Side-chain swaps in an antibody Fv against a bacterial protein-tyrosine-phosphatase

The starting design was an antibody Fv that sat across a mostly helical face of a bacterial protein-tyrosine-phosphatase. All structures and binding outcomes here are a model's computed guesses, presumably reasonable but never measured.

Target: MKFVTTLHKGWSILTRRLREQGVWVTLQWAWGRGLSYVTGVPVLRYSRVTPQLYVGPQFNAAGKRALEREGITAVVNLRTEFDDAAHGLAFPHYCYLPTIDDDSPSAEHFQRGVDFIRAQIAAGRKVYIHCKAGVGRAPTLAAAYLIAEGDTLDGAIARIKQARPFITITPPQMAALRTYAAELEQLRD

Starting design: VH: QVQLVQSGAEVKKPGSSVKVSCKASGYTNIIDAISWVRQAPGQGLEYLGYIFLNSRYANYNEKFKGRVTITADKSTSTAYMELSSLRSEDTAVYYCARSRPPRRFNLDYDVWGQGTMVTVSS VL: DVVMTQSPLSLPVTLGQPASISCRSSQSYVHSGGKIEVNWFQQRPGQSPRRLIYKTSNRASGVPDRFSGSGSGTDFTLKISRVEAEDVGVYYCMQGSQLPFTFGQGTKLEIK

Backbone model:
Amino acid sequence: MKFVTTLHKGWSILTRRLREQGVWVTLQWAWGRGLSYVTGVPVLRYSRVTPQLYVGPQFNAAGKRALEREGITAVVNLRTEFDDAAHGLAFPHYCYLPTIDDDSPSAEHFQRGVDFIRAQIAAGRKVYIHCKAGVGRAPTLAAAYLIAEGDTLDGAIARIKQARPFITITPPQMAALRTYAAELEQLRD
Amino acid sequence: QVQLVQSGAEVKKPGSSVKVSCKASGYTNIIDAISWVRQAPGQGLEYLGYIFLNSRYANYNEKFKGRVTITADKSTSTAYMELSSLRSEDTAVYYCARSRPPRRFNLDYDVWGQGTMVTVSS
Amino acid sequence: DVVMTQSPLSLPVTLGQPASISCRSSQSYVHSGGKIEVNWFQQRPGQSPRRLIYKTSNRASGVPDRFSGSGSGTDFTLKISRVEAEDVGVYYCMQGSQLPFTFGQGTKLEIK
């Protein structure tokens, strides 16, 4: 029954994505997320948002080695359910920001994550931001960083979608991004 | 206006440590950063490190790695800089400076503390 | 490291005359993908530094309009249109975007 339940979940997700994102983006999702789910190795074509900023799914030991070959030394993990450090997967520069799936990082976690990413990039390092699938929590923090660096909210999301077209930012995550963008505008006035 | 108030002057022996405080008057902002800068007598300004007050994420000039520690107490809006294994060449005025980084990360030191003289002599 | 080089290091000026201080960076871009931007500080004798200019050309609040900043690429300039007696002190440029943050050597402005 676990196998049949998994197939029904997969079919439901597929049909929803077809309706909401279209055929082409759904195929990119099936390839990018599907391959990384099976192998534990992120598909880097779908993760590189900027030369220094990557967004992607959870990785295993093989995936860690692939990220290391890409020159990544800094990681933000948004998973409540899995701490990379507890599983021997931590990178030398590790920021753990546990966030409930489909929910937004707390205001404190937003700013801690942005501060970490700014500092790592200012030091010349590449940063990989991840959650489980790399479509919700991790893109949300990546967008917050891009907004802090001067992008509009829509512009930040568009940049992430250029690399990772199948991201799915939830209504709570979108609301948190709007609040963050507005707060930064007040601070700059 | 916002003010940064630092702790008083200190005289220290070589090999000891010093801890300088920097209290921000007024409310802190989620983006506030406190940097530490020193100036030896008759010399220019030298960056030591910084801390984001809210997140308490700190970064250091590699020149001072292992000797400098920067911490913050968010509830009192106070940053601390500790320099260990003091040498006579560490004699300087130590300043704290605040930044509220705009778009494009840039710590621009919009407010400075009054400075803390640290004298290291045997 | 990004080296910030100021010239001149000593600048004697007659009251009421213009002054110009140059700052050159060793590179034009930072790791974050942006261009170098320069902050300018004034340190009067016996005082803490104060910010004059941020992000190359923006004058800080309370700074007289005789101070202006300009520049692009690696070359940056602080100008004082008419030097006044209270302008005596040391002027520093700084970049605050790429670790470690770095200052110029300072330019001592004096009245002739």
């Amino acid at each position: 029954m676990k196998f049949v339940t998994t197939l029904h979940k997969g079919w439901s997700i597929l049909t929803r994505r077809l309706r909401e994102q279209g055929v082409w983006v759904t195929l990119q999702w099936a390839w990018g997320r599907g391959l990384s789910y099976v192998t534990g190795v992120p598909v880097l074509r779908y993760s590189r948002v900027t030369p220094q900023l990557y967004v992607g799914p959870q990785f295993n030991a093989a995936g860690k080695r692939a990220l290391e070959r890409e020159g990544i030394t800094a990681v933000v993990n948004l998973r409540t359910e899995f701490d990379d450090a507890a599983h021997g997967l931590a990178f030398p520069h590790y920021c753990y920001l546990p966030t409930i799936d489909d929910d937004s990082p707390s205001a404190e976690h937003f700013q801690r994550g942005v501060d970490f990413i700014r500092a790592q990039i200012a030091a010349g390092r590449k940063v990989y931001i991840h959650c489980k699938a790399g479509v919700g929590r991790a893109p949300t923090l990546a967008a917050a960083y891009l907004i802090a660096e001067g992008d509009t909210l829509d512009g930040a999301i568009a940049r992430i979608k250029q690399a990772r077209p199948f991201i799915t930012i939830t209504p709570p995550q979108m609301a948190a991004l709007r609040t963050y963008a507005a707060e930064l505008e007040q601070l700059r006035d | 206006q916002v003010q940064l108030v630092q702790s008083g002057a200190e005289v220290k022996k070589p090999g000891s440590s010093v801890k300088v405080s920097c209290k921000a008057s007024g409310y802190t902002n989620i983006i506030d950063a406190i940097s530490w800068v020193r100036q030896a007598p008759g010399q220019g300004l030298e960056y030591l490190g910084y801390i984001f007050l809210n997140s308490r994420y700190a970064n250091y000039n590699e020149k001072f790695k292992g000797r400098v520690t920067i911490t913050a107490d968010k509830s009192t809006s106070t940053a601390y800089m500790e320099l260990s294994s003091l040498r006579s060449e560490d004699t300087a005025v130590y300043y704290c400076a605040r930044s509220r980084p705009p778009r494009r990360f840039n710590l621009d030191y919009d407010v400075w503390g009054q400075g803390t003289m640290v004298t290291v002599s045997s | 490291d990004v080296v910030m080089t100021q010239s001149p290091l000593s600048l004697p000026v007659t009251l009421g005359q213009p002054a110009s201080i140059s700052c050159r960076s060793s590179q034009s871009y930072v790791h974050s993908g942006g261009k170098i931007e320069v902050n300018w500080f004034q340190q009067r004798p016996g005082q803490s530094p104060r910010r004059l200019i941020y992000k190359t050309s923006n004058r800080a609040s309370g700074v007289p309009d005789r101070f202006s900043g300009s520049g692009s690429g690696t070359d940056f300039t602080l100008k004082i249109s008419r030097v006044e007696a209270e302008d005596v002190g040391v002027y520093y440029c700084m970049q605050g975007s790429q670790l470690p943050f770095t200052f110029g050597q300072g330019t001592k402005l004096e009245i002739k």

Numbering runs sequentially along each chain and follows no antibody scheme. CDR-H2 lay along one target helix, with heavy-chain Phe52 against Asp115, Ser55 hydrogen-bonded to that aspartate, and Tyr57 reaching Phe116, Ala119 and Gln120. CDR-H1 touched target Gln111 and Leu187, while CDR-H3 placed heavy-chain Phe105 against target Arg118 and Ala122. Light-chain His31 met target Gln52 and Gly124, and light-chain Leu99 rested on target Ala122 and Ala123. Each candidate was compared with its parent, the best design up to that point.

1. Heavy-chain Ile30Asn with light-chain Gln98Val left predicted binding about the same. Ile30 had rested against target Gln111, whereas the more polar asparagine only grazed Gln111 and Leu187. Light-chain position 98 brushed target Ala122 either way. New contacts from heavy-chain Ser55 and Tyr57 may have offset the lost packing. Neither swap was kept.

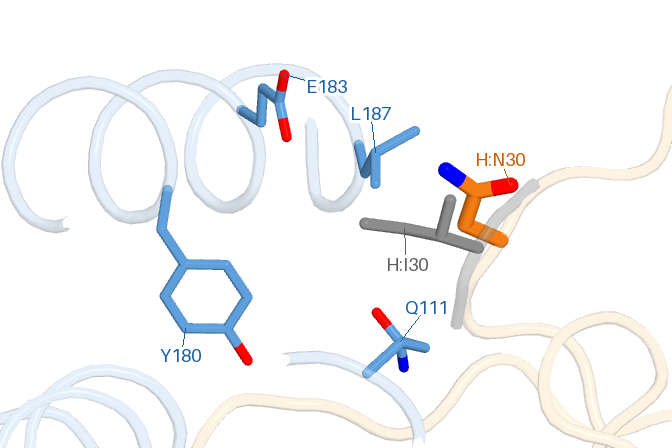
Heavy-chain Ile30Asn, with the old side chain gray, the new one orange, and target Gln111, Tyr180, Glu183 and Leu187 blue. Dashes in these pictures mark polar contacts in a single prediction; a bond that most other predictions lack is treated as absent in the text.

2. With heavy-chain Asn54Tyr, predicted binding was stronger, and this candidate became the parent. The CDR-H2 asparagine had only skimmed target Glu108, and the tyrosine found no consistent partner on the target. The gain belonged to this single swap, but the contacts did not explain it.

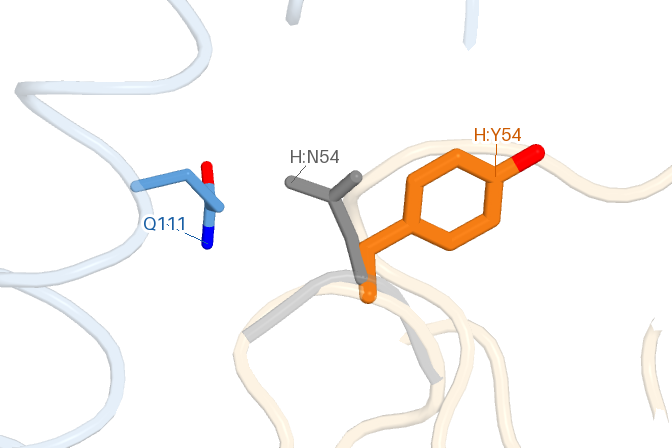
Heavy-chain Asn54Tyr beside target Gln111.

3. Heavy-chain Phe105Pro plus light-chain Ser32Gly was far inferior by the score and was dropped. Proline still touched target Arg118 and lay against Glu149, but lacked the phenyl ring's contact with Ala122. In CDR-L1, Gly32 gained a backbone hydrogen bond to target Gln52 as neighbouring His31 lost its own. Removing a broad hydrophobic surface and constraining the CDR-H3 backbone could explain the result, although the two swaps were not separated.

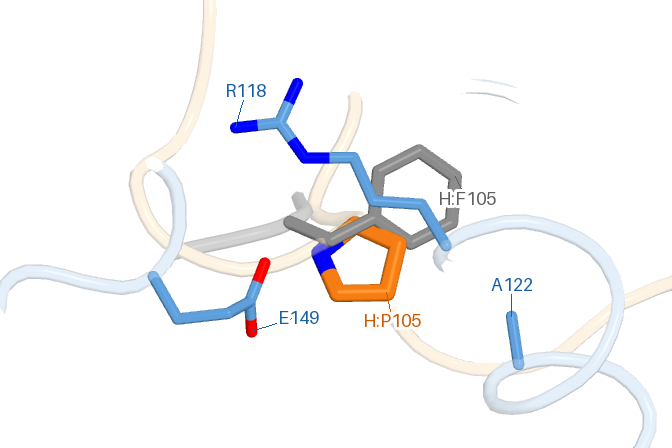
Heavy-chain Phe105Pro with target Arg118, Ala122 and Glu149.

4. Combining heavy-chain Ile31Arg and light-chain Ser97Arg gave weaker predicted binding, so the parent stood. Arg31 preserved the isoleucine's contact with target Leu187 and added a hydrogen bond to its backbone, while light-chain position 97 still only grazed target Ala122. Heavy-chain Tyr57 picked up target Ala119 and Gln120, and heavy-chain Ile30 left target Ala107. Two more positive charges may have suited this arginine-bearing face poorly, but the contacts offered no clear cause.

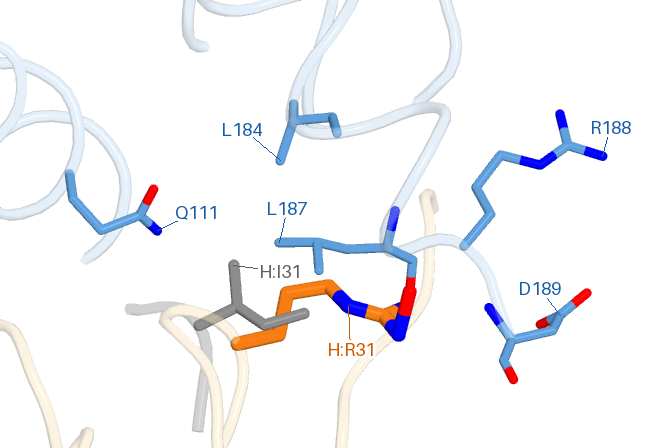
Heavy-chain Ile31Arg among target Gln111, Leu184, Leu187, Arg188 and Asp189.

5. Heavy-chain Phe105Arg alone made predicted binding much weaker and was discarded. Phenylalanine had covered target Arg118 and Ala122; with arginine, the Fv could not be placed reliably, leaving no new contacts to interpret. A flexible cation was probably a poor substitute for a flat, nonpolar ring beside another arginine and an alanine methyl group.

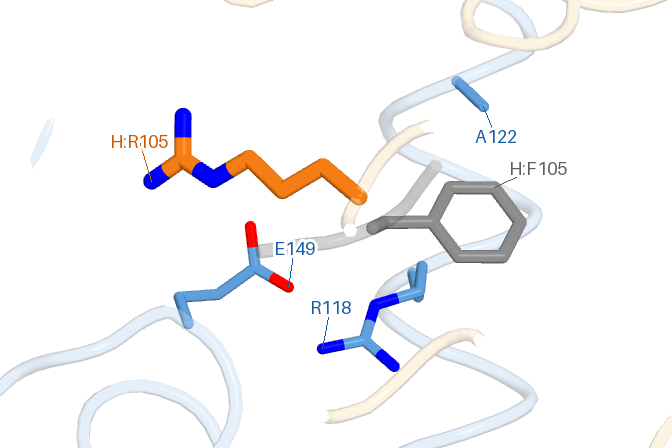
Heavy-chain Phe105Arg with target Arg118, Ala122 and Glu149.

6. The candidate carrying heavy-chain Ser55Lys and light-chain His31Ser was far inferior by the score and was not retained. In the parent, Ser55 fitted against target Arg112 and hydrogen-bonded to Asp115, while His31 engaged target Gln52 and Gly124. The new complex was too uncertain to read. Lysine might look like a natural partner for aspartate, but its length and the nearby Arg112 may have worked against it. Losing the histidine could also have mattered.

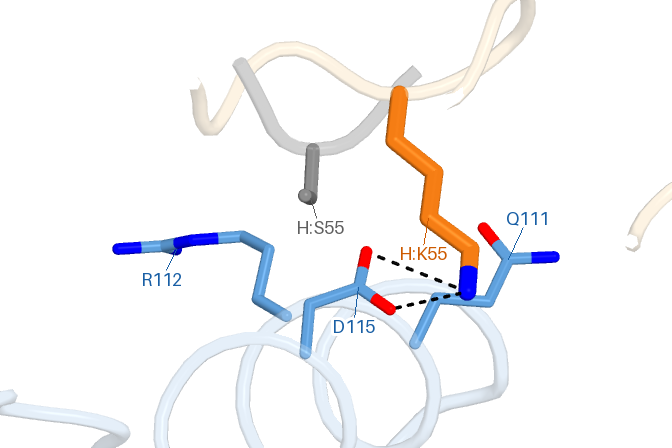
Heavy-chain Ser55Lys near target Gln111, Arg112 and Asp115.

7. After light-chain Gly33Asn, predicted binding was essentially unchanged. The CDR-L1 glycine had made no lasting contact, and asparagine only just reached target Gln52. This peripheral position apparently had room for a side chain but little use for this one. The parent stayed in place.

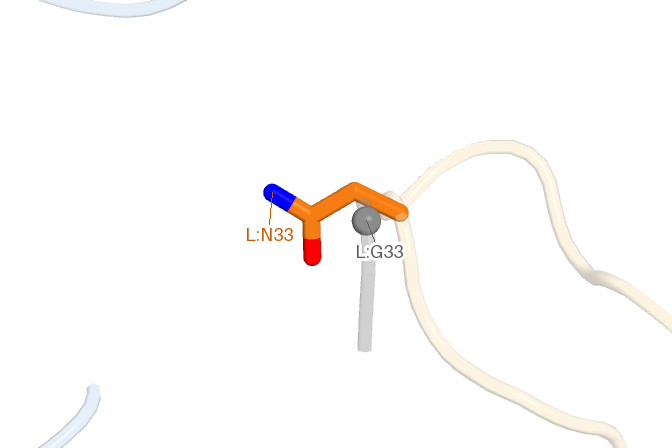
Light-chain Gly33Asn, with no target residue near enough to draw.

8. Heavy-chain Ser55Thr and Phe105Tyr together produced much weaker predicted binding, and both were dropped. Threonine kept the hydrogen bond to target Asp115 and added Gln111 packing and a backbone hydrogen bond to Arg112. Tyrosine covered target Arg118 and Ala122 as phenylalanine had. Heavy-chain Ile30 lost target Ala107, but the contacts hardly accounted for so large a fall. An extra methyl might have crowded one site, or a hydroxyl might have been costly to bury at the other.

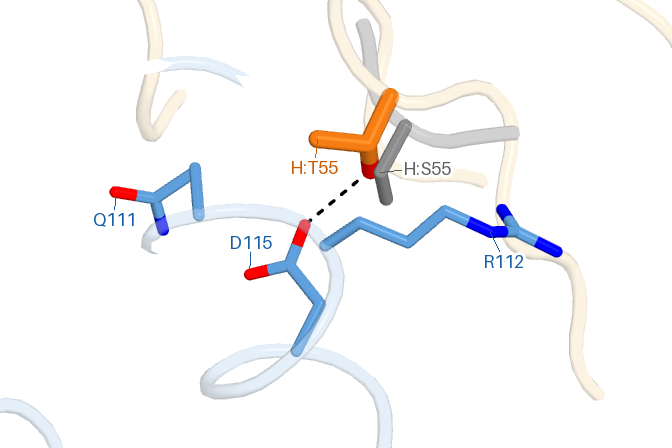
Heavy-chain Ser55Thr near target Gln111, Arg112 and Asp115.

9. Pairing heavy-chain Ser55Gly with heavy-chain Arg100Ala was far inferior by the score, leaving the parent unchanged. No trustworthy arrangement of the complex emerged. Glycine removed the hydroxyl that had bonded to target Asp115 and may have loosened CDR-H2. Arg100 had merely brushed target Leu187, but it could have helped shape CDR-H3, so neither swap could be singled out.

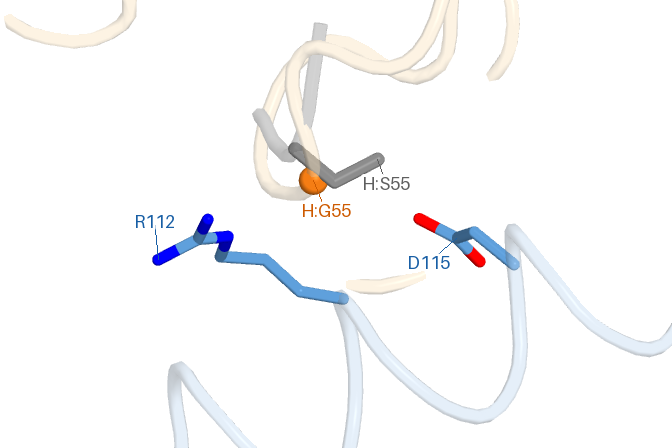
Heavy-chain Ser55Gly with target Arg112 and Asp115.

10. For heavy-chain Tyr57Phe with heavy-chain Pro102Glu, predicted binding was stronger, and both entered the parent. Phe57 kept the ring's contacts with target Arg112 and Phe116 and added Asp115, suggesting that the hydroxyl was dispensable. Pro102 had lightly touched target Arg118, Ala148 and Arg188, whereas Glu102 made a backbone hydrogen bond to Arg118. Backbone hydrogen bonds also appeared between heavy-chain Ser55 and target Arg112, and between heavy-chain Arg104 and target Glu149. A freer backbone and a negative charge near target arginines plausibly helped, though the credit belonged to the pair.

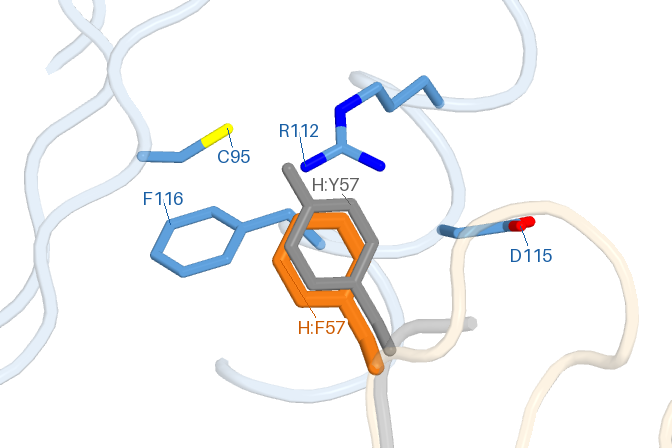
Heavy-chain Tyr57Phe with target Cys95, Arg112, Asp115 and Phe116.

11. Heavy-chain Arg100Val was inferior by the score and was set aside. Neither residue held a steady contact with the target, but the rest of CDR-H3 adjusted. The backbone hydrogen bond to target Arg118 passed from heavy-chain Glu102 to Pro101, and heavy-chain Arg103 came away from target Gly150. This suggested an indirect effect through loop shape.

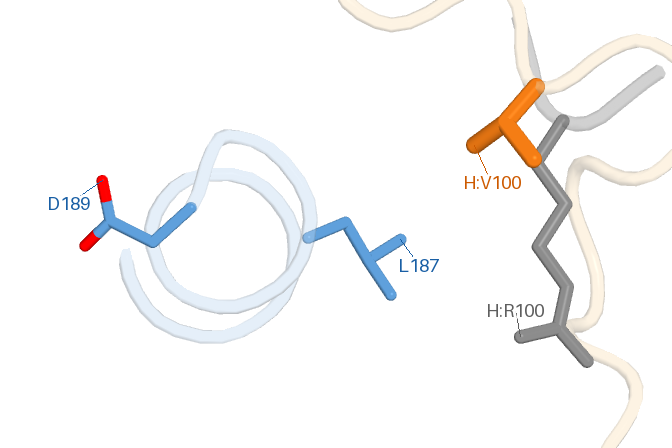
Heavy-chain Arg100Val with target Leu187 and Asp189.

12. The single swap heavy-chain Arg104Ile led to far weaker predicted binding and was not carried forward. Arg104 had shared a backbone-to-backbone hydrogen bond with target Glu149, which isoleucine scarcely touched. Heavy-chain Ser55 also lost its backbone bond to target Arg112. A branched, hydrophobic side chain may have altered the loop's geometry, and easing a like-charge approach between heavy-chain Arg103 and target Arg188 did not compensate.

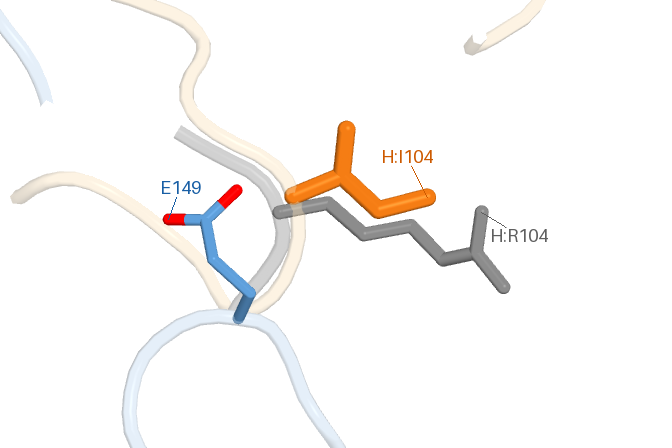
Heavy-chain Arg104Ile beside target Glu149.

13. Heavy-chain Asn29Thr with light-chain Ile36Leu was superior by the score and became the parent. Thr29 lay against target Leu187 just as asparagine had, and light-chain position 36 still had no consistent target contact. The changes came elsewhere: heavy-chain Ile30 moved from target Ala107, Glu108 and Gln111 to Tyr180 and Glu183, and heavy-chain Tyr54 settled against target Glu108. An aromatic neighbour may have suited the isoleucine better, but which swap caused the shift was unresolved.

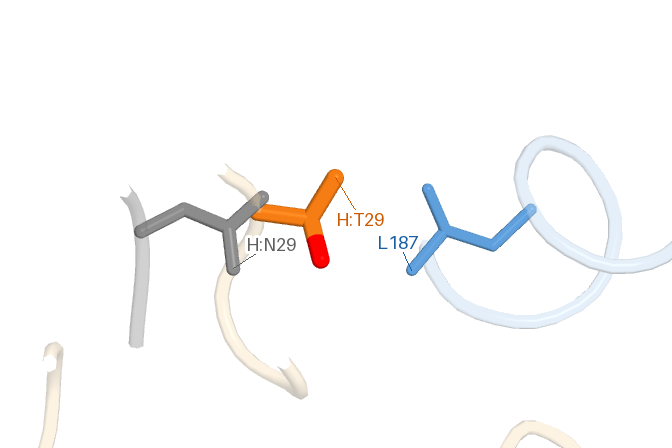
Heavy-chain Asn29Thr beside target Leu187.

14. With heavy-chain Glu102Asp and Arg104Tyr, predicted binding was weaker, and neither was kept. In this parent, Glu102 rested against target Arg188 and made a backbone hydrogen bond to it. The shorter aspartate kept only the packing, and heavy-chain Pro101 lost its backbone bond to target Arg118. Position 104 only grazed target Glu149 before and after, so its earlier hydrogen bond was not at stake. Either swap could have disturbed the loop.

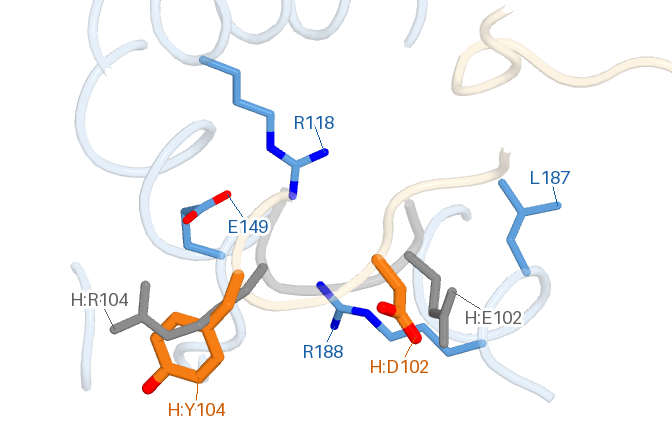
Heavy-chain Glu102Asp and Arg104Tyr with target Arg118, Glu149, Leu187 and Arg188.

The best design was candidate 13, with a confidently modelled interface and far stronger predicted binding than the start. It carried heavy-chain Asn29Thr, Asn54Tyr, Tyr57Phe and Pro102Glu, plus light-chain Ile36Leu.

Final design: VH: QVQLVQSGAEVKKPGSSVKVSCKASGYTTIIDAISWVRQAPGQGLEYLGYIFLYSRFANYNEKFKGRVTITADKSTSTAYMELSSLRSEDTAVYYCARSRPERRFNLDYDVWGQGTMVTVSS VL: DVVMTQSPLSLPVTLGQPASISCRSSQSYVHSGGKLEVNWFQQRPGQSPRRLIYKTSNRASGVPDRFSGSGSGTDFTLKISRVEAEDVGVYYCMQGSQLPFTFGQGTKLEIK

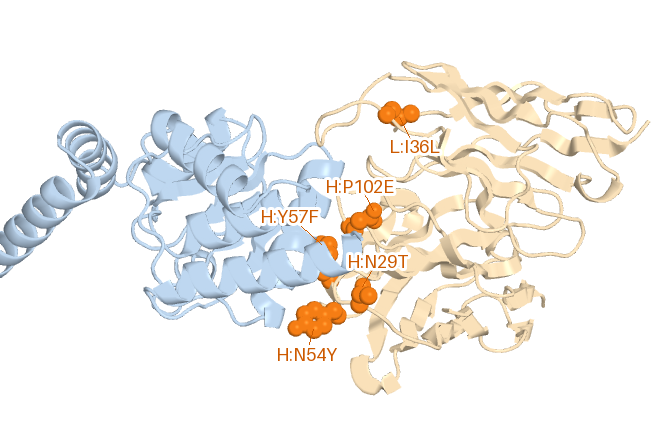
The whole final complex, with the target pale blue, the binder pale orange, and side chains that differ from the start as orange spheres.

Along the target helix from Glu108 to Ala123, the predictions favored aromatic and nonpolar cover: heavy-chain Tyr54 at Glu108 and Gln111, Phe52 and Phe57 around Asp115, and Phe105 over Arg118 and Ala122, with light-chain Leu99 on the nearby alanines. Among these, they favored keeping the small heavy-chain Ser55 bonded to target Asp115, although it was never swapped alone. Heavy-chain Arg56 and Lys74 supplied salt bridges to target Glu108. On the helix from target Tyr180 to Arg188, the preferred design packed heavy-chain Thr29, Ile30 and Ile31 against the surface and placed acidic Glu102 by the arginine.

The predictions argued against a positive charge at heavy-chain position 105 and against branched hydrophobic replacements for heavy-chain Arg100 or Arg104, despite their sparse side-chain contacts. They also disfavored the paired arginines at heavy-chain 31 and light-chain 97, and even the conservative combination of heavy-chain Thr55 and Tyr105.